# Nanobody design against a Halorussus thioredoxin family protein

The target was a thioredoxin family protein from Halorussus.

Target sequence: MDDEDLDAVRERKKRALVQEQGLGAPPSPVYVDGSQSFDRTVTAHDVVLVHYYADGGAGQRLHPVVESVARETFAAVAKVNVVHHQKLALKRGVEATPTFEVYADGECQERVRGQVEKEELVELVGEYTAF

Starting nanobody, numbered sequentially along the chain: EVQVVESGGGLVQPGGSLRLSCAASGFTEPFSSYAVGWYRQAPGNQHERVAIIRRSGRTDYPDSVKGRFTISRDNAKNTGYLQMNSLKSEDTAVYYCAAQFGAYRSGLYWGQGTQVTVSS

Computed backbone of the complex, before any changes:
């Protein structure tokens, strides 16, 4: 008989509760590969932070920031290269980079244009992250 | 370390009321900066969030409890509450309180749960 203690059992139960709430978002950004990939990504997770970027653009410092958000928070992070996905960016009304959107339950709830601090992104997704 | 502890569960007849408390301690940030939520799990079912109150004060409820359950908080007492009215047998479950600072994975704290049984 396994002599595992009650605290270990309770901790496993707590982790299962977190997973059942859909809080197992990937710990690194997902790169969107077109409109179908975009739609699947924003509907697959409770909260998605979308980062629209251009290679070599003004928001280059934000790449490690959004990687940190993906690693440290319950929000999924999706990245859209607007040069490679111009029709998608146009459809979403993205006129400049960097631009961020917060999706909750498949619907866009927030949009922020321009450079932002990590703490602002975390606060925005935290209003929609339910645990 | 932040901890949350539920209390107030018990046996109640259909149509009755219970008030659950979620006592929180050990913060590195003020309690008012946390979102507080209540979840439940009945045997054989998945967990269901039944209420959340965010740092902004905004609340959300699923249709299954809307109008019957009310979440509130007293930041001075570091305590969240779930008022459950018009209880039904299908509300029978273990109820869990959770507190979360921002969106951080490391900022989520769950209690051990309190049993609520609605039975004649």
């Amino acid at each position: 008989m396994d002599d595992e203690d009650l605290d270990a059992v309770r901790e496993r139960k707590k982790r299962a509760l977190v997973q059942e709430q859909g809080l197992g978002a990937p710990p690194s950004p997902v790169y969107v590969d077109g409109s179908q990939s975009f739609d699947r990504t924003v509907t697959a997770h409770d909260v998605v932070l979308v980062h629209y970027y251009a290679d070599g653009g003004a928001g280059q410092r934000l790449h490690p920031v959004v990687e940190s958000v993906a690693r440290e928070t319950f929000a999924a992070v999706a990245k859209v290269n607007v040069v490679h996905h111009q029709k998608l960016a146009l459809k979403r009304g993205v006129e400049a980079t960097p631009t961020f959107e917060v999706y909750a339950d498949g619907e866009c709830q927030e949009r922020v244009r321009g450079q932002v601090e990590k703490e602002e992104l975390v606060e925005l997704v935290g209003e929609y992250t339910a645990f | 370390e932040v901890q949350v502890v539920e209390s107030g569960g018990g046996l109640v007849q259909p149509g009755g009321s219970l008030r659950l408390s979620c006592a929180a301690s050990g913060f590195t940030e003020p309690f008012s900066s946390y979102a507080v939520g209540w979840y439940r799990q009945a045997p054989g079912n998945q967990h269901e969030r039944v209420a959340i109150i965010r740092r902004s004060g905004r609340t959300d409820y699923p249709d299954s409890v809307k109008g019957r359950f009310t979440i509130s908080r007293d930041n001075a007492k570091n305590t969240g509450y779930l008022q459950m009215n018009s209880l039904k047998s299908e509300d029978t479950a273990v109820y869990y309180c959770a507190a979360q600072f921002g969106a951080y994975r490391s900022g989520l704290y769950w209690g051990q749960g309190t049993q609520v049984t609605v039975s004649s």

All structures and binding outcomes described here were predicted by computation, and none was measured in an assay.

## CDR2 and CDR3 along the target's last helix

The first variant put tyrosine in place of Arg54 in the binder's CDR2. The arginine had rested against target Glu127 and hydrogen-bonded to its backbone. The variant ranked higher and became the parent sequence, the basis for further substitutions. Tyr54 kept the packing without that hydrogen bond, while the backbone of binder Ser56 gained a bond to Glu127. The ring may have seated the loop better against the helix.

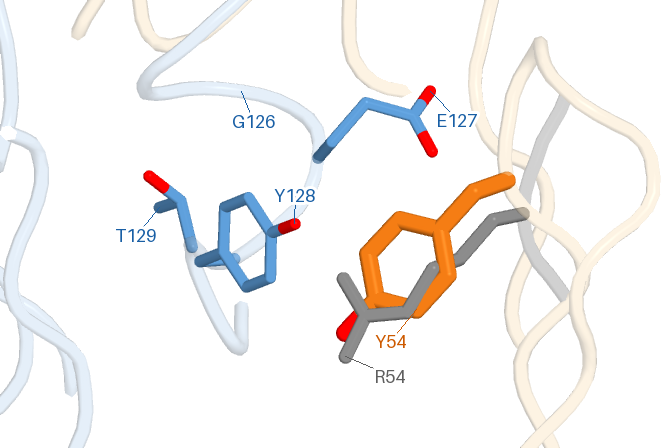
Tyrosine (orange) in place of binder Arg54 (gray), with target Gly126, Glu127, Tyr128 and Thr129 in blue. Dashes in these pictures mark polar contacts in a single prediction; only those that persist from model to model count as bonds in the text.

Histidine was then tried in place of binder Ser56, which had bonded to target Glu127 through both backbone and side chain. This variant was expected to be a weaker binder and was set aside. It could not be placed reliably on the target, so its contacts were unknown. Possibly a bulky ring could not reproduce the close hydrogen bond of a small hydroxyl.

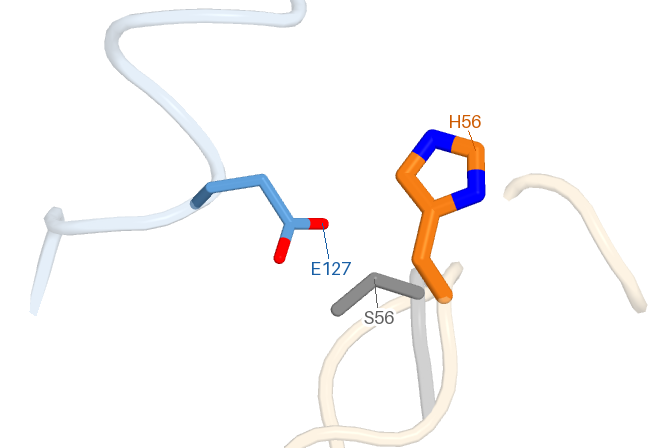
Histidine in place of binder Ser56, overlaid on the parent's pose beside target Glu127.

In the binder's CDR3, tyrosine went in place of Gly102, which had only grazed target Val122 and Gly126. The result ranked higher and was carried forward. Tyr102 lay against target Val122 and Glu123 and hydrogen-bonded to the glutamate. Tyrosine probably suited this mixed surface because its ring could cover the valine while its hydroxyl met a polar partner.

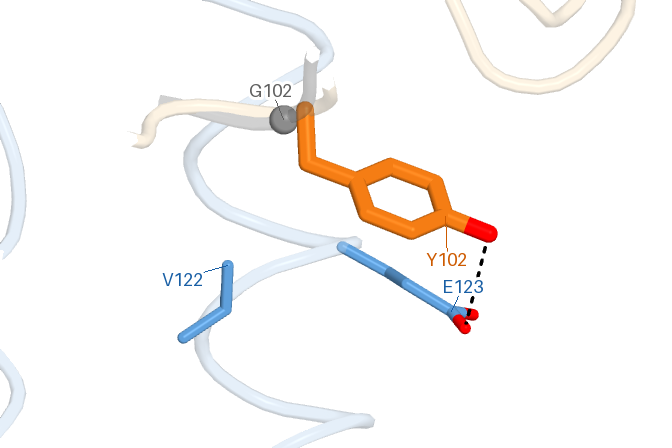
Tyrosine in place of binder Gly102, with target Val122 and Glu123.

The next variant combined tyrosine in place of binder Ala35, in CDR1, with asparagine in place of Arg58, in CDR2. Ala35 had touched the target's terminal Phe131, and Arg58 had bonded to the backbone of target Glu127 and leaned on Tyr128. The pair ranked far lower and was dropped. No dependable binding geometry emerged. Crowding of Phe131, loss of the arginine's contacts, or both could have been responsible.

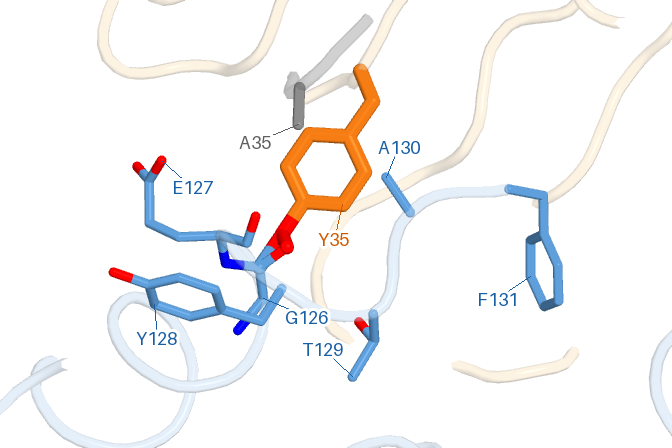
Tyrosine in place of binder Ala35, with the target stretch from Gly126 to Phe131.

Isoleucine in place of binder Asp60 changed a CDR2 residue that had no consistent contact with the target. This variant was expected to be a stronger binder, and it became the parent sequence. Ile60 made no lasting contact either, although binder Ile52 gained packing against target Ala130. The contacts did not clearly explain the gain, which may have been indirect.

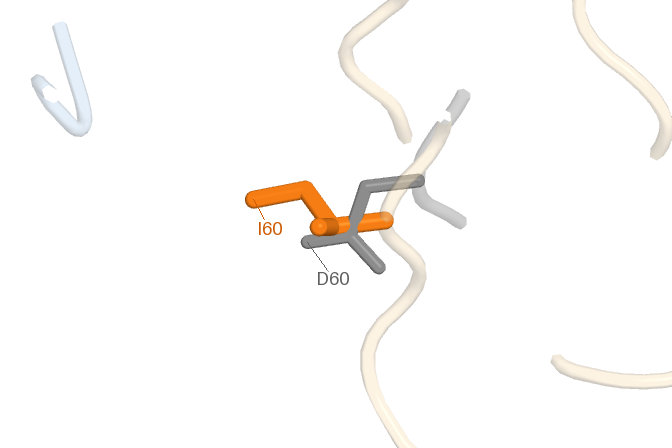
Isoleucine in place of binder Asp60, with no target residue near enough to show.

## CDR3 and the target segment from Glu72 to Phe74

One variant carried leucine in place of binder Ala35 and methionine in place of Tyr104. The alanine had sat against target Phe131, and the tyrosine against target Glu72 and Val122. It ranked far below the parent sequence and was not kept. Both new residues retained those partners, and hydrogen bonds even appeared elsewhere, so the contacts alone did not account for the fall. Extra bulk at 35 or the missing ring at 104 may have spoiled the fit.

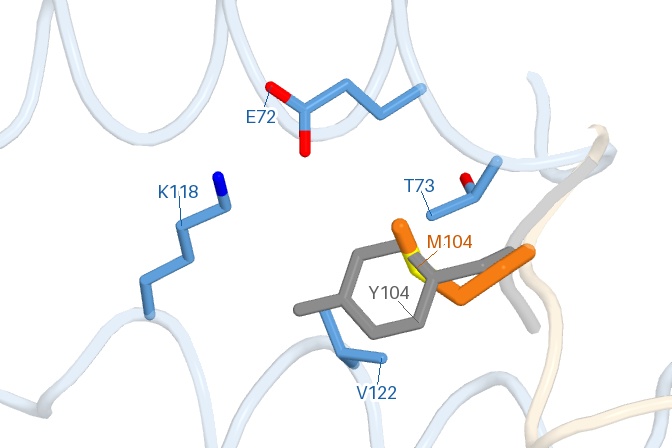
Methionine in place of binder Tyr104, with target Glu72, Thr73, Lys118 and Val122.

Glycine was tried in place of binder Ala103, which had nestled against target Thr73 and Val125 and shared a main-chain hydrogen bond with Phe74. A much weaker binder was predicted, so alanine stayed. Gly103 only brushed the surface, the bond to Phe74 disappeared, and binder Tyr102 lost its packing on target Val122. The methyl group probably both filled a small hollow and restrained the loop, which glycine would leave more flexible.

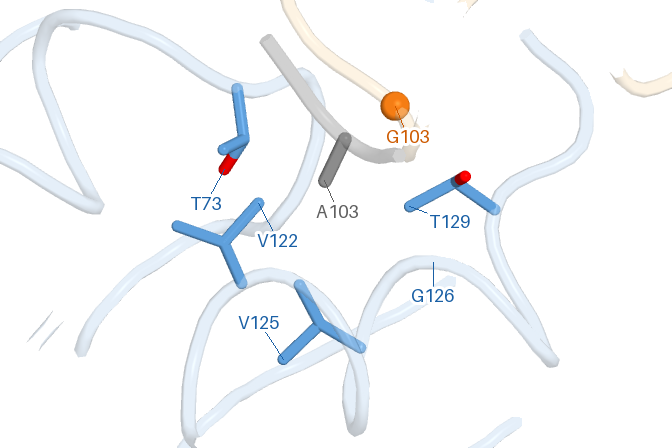
Glycine in place of binder Ala103, with target Thr73, Val122, Val125, Gly126 and Thr129.

Aspartate in place of binder Arg105 reversed a charge. The arginine had stretched along target Glu72, Thr73 and Phe74, bonding to the backbone of Ala25 and Thr73 and pairing its own backbone with that of Glu72. The variant ranked far lower and was discarded. Its position on the target was uncertain. A likely reason was that a short, acidic side chain could not donate hydrogen bonds to backbone carbonyls as arginine did.

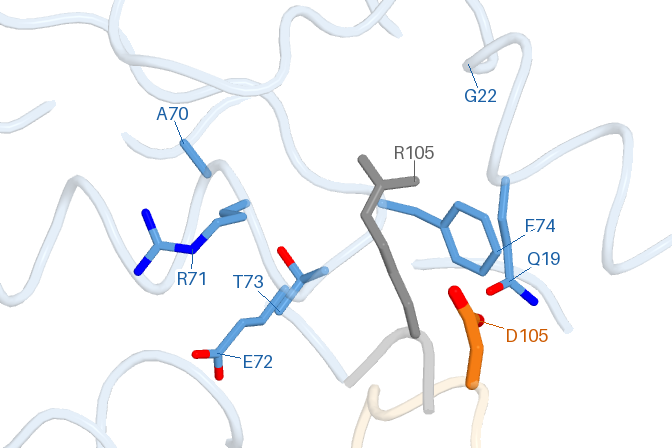
Aspartate in place of binder Arg105, with target residues including Ala70 through Phe74.

## Around target Phe131 and Phe74

Phenylalanine in place of binder Gln100 came together with valine in place of Leu108. Both original CDR3 residues had contacted target Phe74 and Phe131. This variant ranked higher, and both substitutions entered the parent sequence. Phe100 now packed against Phe131 and Val108 against Phe74. Binder Tyr54 also reached Phe131, and the framework's Gln46 and Arg49 engaged target Glu20 and Gln21, though some CDR2 contacts were lost. A more aromatic setting for Phe131 may have helped, but this variant alone could not separate the substitutions.

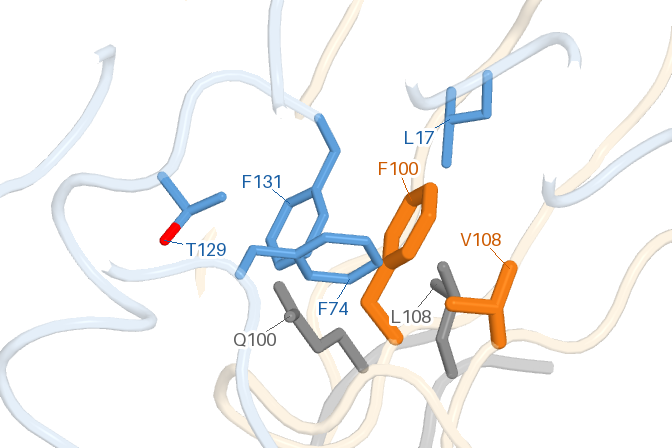
Phenylalanine in place of binder Gln100 and valine in place of Leu108, with target Leu17, Phe74, Thr129 and Phe131.

Proline then went in place of binder Phe100, whose partner had been target Phe131. The ranking fell sharply, and phenylalanine was retained. Pro100 still touched Phe131, but binder Tyr54 and Arg49 lost their contacts with that residue, and binder Gln46 left target Glu20. Proline's small ring and constrained backbone probably supported the surrounding arrangement less well.

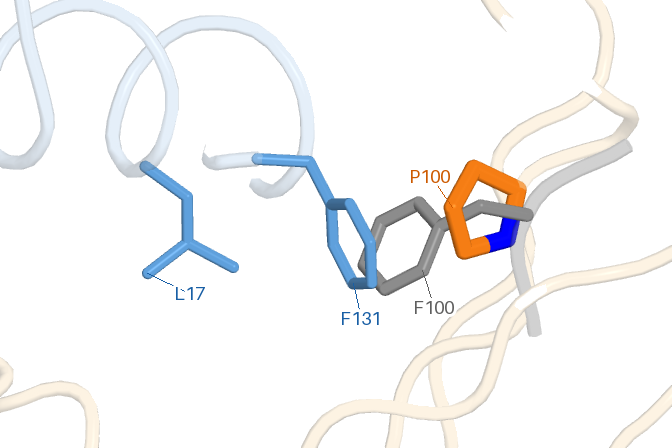
Proline in place of binder Phe100, with target Leu17 and Phe131.

Another variant paired arginine in place of binder Tyr54 with alanine in place of Phe100. Both rings had lain against target Phe131, and Tyr54 had also touched target Glu127 and bonded to the backbone of Thr129. Expected to be a far weaker binder, it was not carried forward. Arg54 bonded to the target backbone from Glu127 to Thr129, Ala100 still met Phe131, and salt bridges formed elsewhere, while binder Arg49 lost its bonds to target Gln21 and Phe131. The new polar contacts apparently did not make up for the lost rings, though neither substitution's share was isolated.

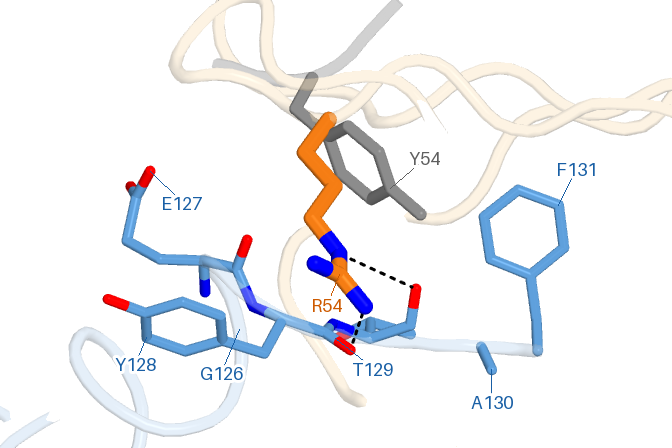
Arginine in place of binder Tyr54, with target Gly126 through Phe131.

Glutamine in place of binder Phe100 exchanged the ring beside target Phe131 for the starting residue, leaving Val108 unchanged. It ranked far lower, and the parent sequence stood. Gln100 touched both target Phe74 and Phe131, but binder Tyr54 lost Phe131, and binder Gln46 and Arg49 lost target Glu20 and Gln21. This reversion isolated the value of Phe100 when valine occupied position 108, and suggested that phenylalanine had driven the earlier paired gain.

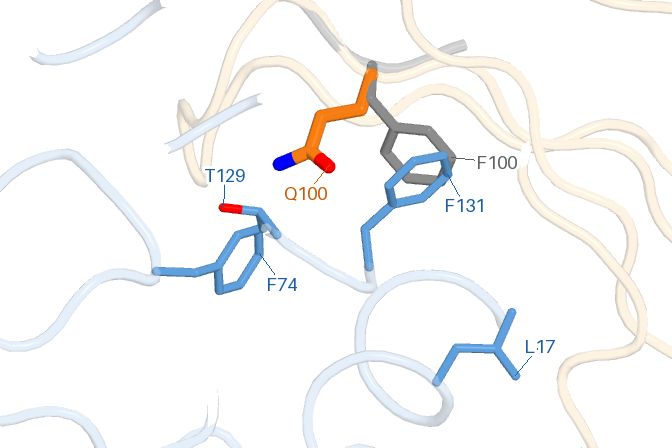
Glutamine in place of binder Phe100, with target Leu17, Phe74, Thr129 and Phe131.

Leucine in place of binder Ala35 was next combined with lysine in place of Tyr54. By then Ala35 only skimmed target Phe131, whereas Tyr54 engaged target Glu127, Thr129 and Phe131. The combination ranked much lower and was rejected. Leu35 packed against Phe131, while Lys54 bonded to the target backbone at Gly126, Glu127 and Thr129 but no longer reached Phe131. Binder Tyr102 also lost contacts with target Glu119 and Glu123. The result fitted a preference for a ring at 54, a small residue at 35, or both.

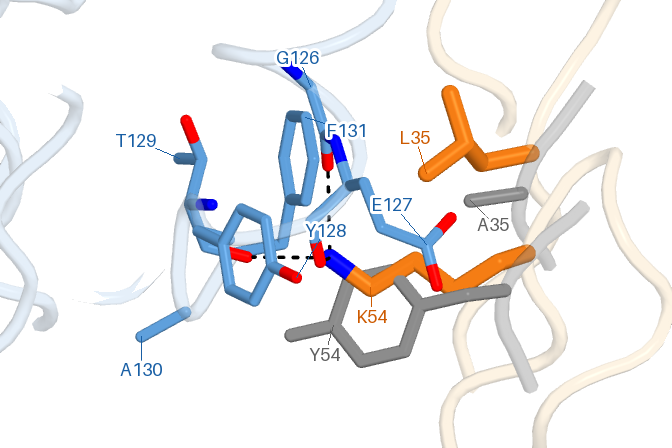
Lysine in place of binder Tyr54 and leucine in place of Ala35, with target Gly126 through Phe131.

Tryptophan was tried in place of binder Val108, which had rested on target Phe74 alone. The prediction was for a weaker binder, so valine remained. Trp108 kept Phe74 and spread onto target Lys14, Leu17, Val18 and Leu23, but binder Tyr102 lost its hold on target Glu119. The large indole may have shifted the binder, trading fit at the last helix for broader contact here.

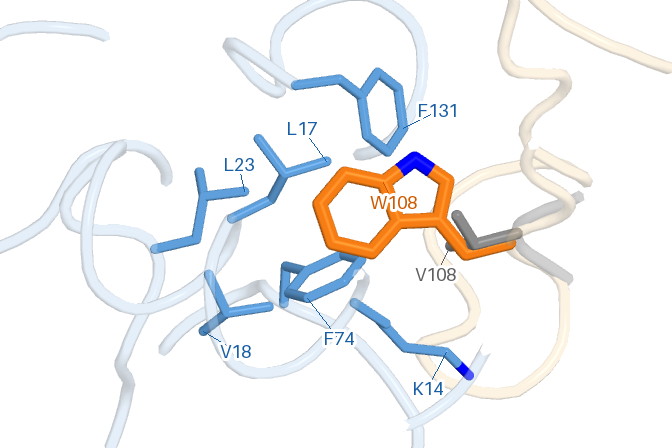
Tryptophan in place of binder Val108, with target Lys14, Leu17, Val18, Leu23, Phe74 and Phe131.

Asparagine in place of binder Arg105 shortened the side chain that had run along target Glu72 to Phe74 and bonded to the backbone of Thr73. This variant ranked far lower, and arginine was kept. Asn105 made only a hydrogen bond to the backbone of target Arg71, and binder Tyr102 lost contact with target Glu119. Since neutral asparagine and acidic aspartate both fared poorly, the position probably depended on arginine's reach, its positive charge, or both.

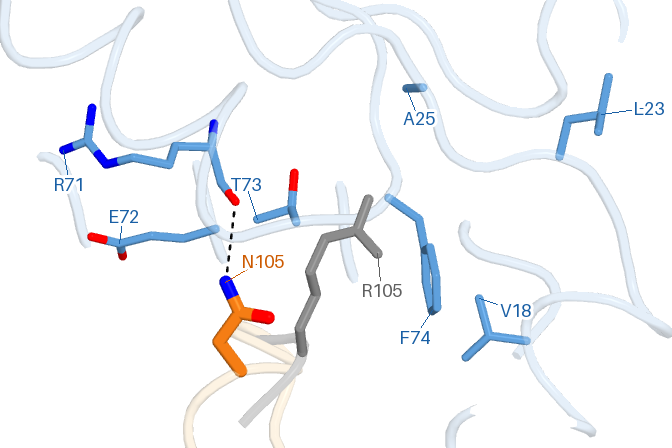
Asparagine in place of binder Arg105, with target residues including Ala25 and Arg71 through Phe74.

## The whole interface

The best design overall: EVQVVESGGGLVQPGGSLRLSCAASGFTEPFSSYAVGWYRQAPGNQHERVAIIYRSGRTIYPDSVKGRFTISRDNAKNTGYLQMNSLKSEDTAVYYCAAFFYAYRSGVYWGQGTQVTVSS

It differed from the start by Tyr54, Ile60, Phe100, Tyr102 and Val108. It ranked far higher than the starting nanobody, and its interface was predicted with confidence.

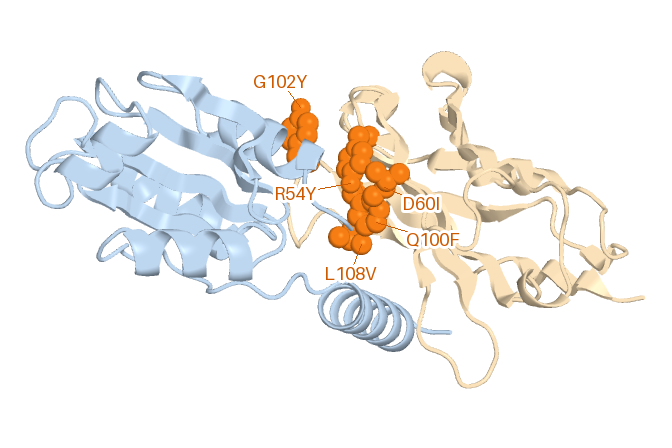
The final complex, with the target in pale blue, the binder in pale orange and the side chains that differ from the start as orange spheres.

The predictions favored aromatic binder residues along the target's C-terminal end: Tyr54 and Phe100 around target Phe131, and Tyr102 across target Glu119, Val122 and Glu123. Against target Glu72 to Phe74, they favored the small methyl of binder Ala103 and the long, basic side chain of Arg105, with both residues making main-chain hydrogen bonds. Binder Ser56 offered a small hydrogen-bonding partner for target Glu127, and valine was preferred to tryptophan at binder position 108. Ile60 was favored without steady target contact. The framework's contacts with the target's first helix were never tested directly.

The binder changes to avoid, by these predictions, were glycine at 103, short polar residues at 105, histidine at 56, tryptophan at 108, and loss of the aromatic ring at 54 or 100. Keeping Ala35 and Tyr104 also looked prudent, although they were changed only in pairs. Added contacts did not by themselves signal a better design, since several variants gained them and still ranked lower.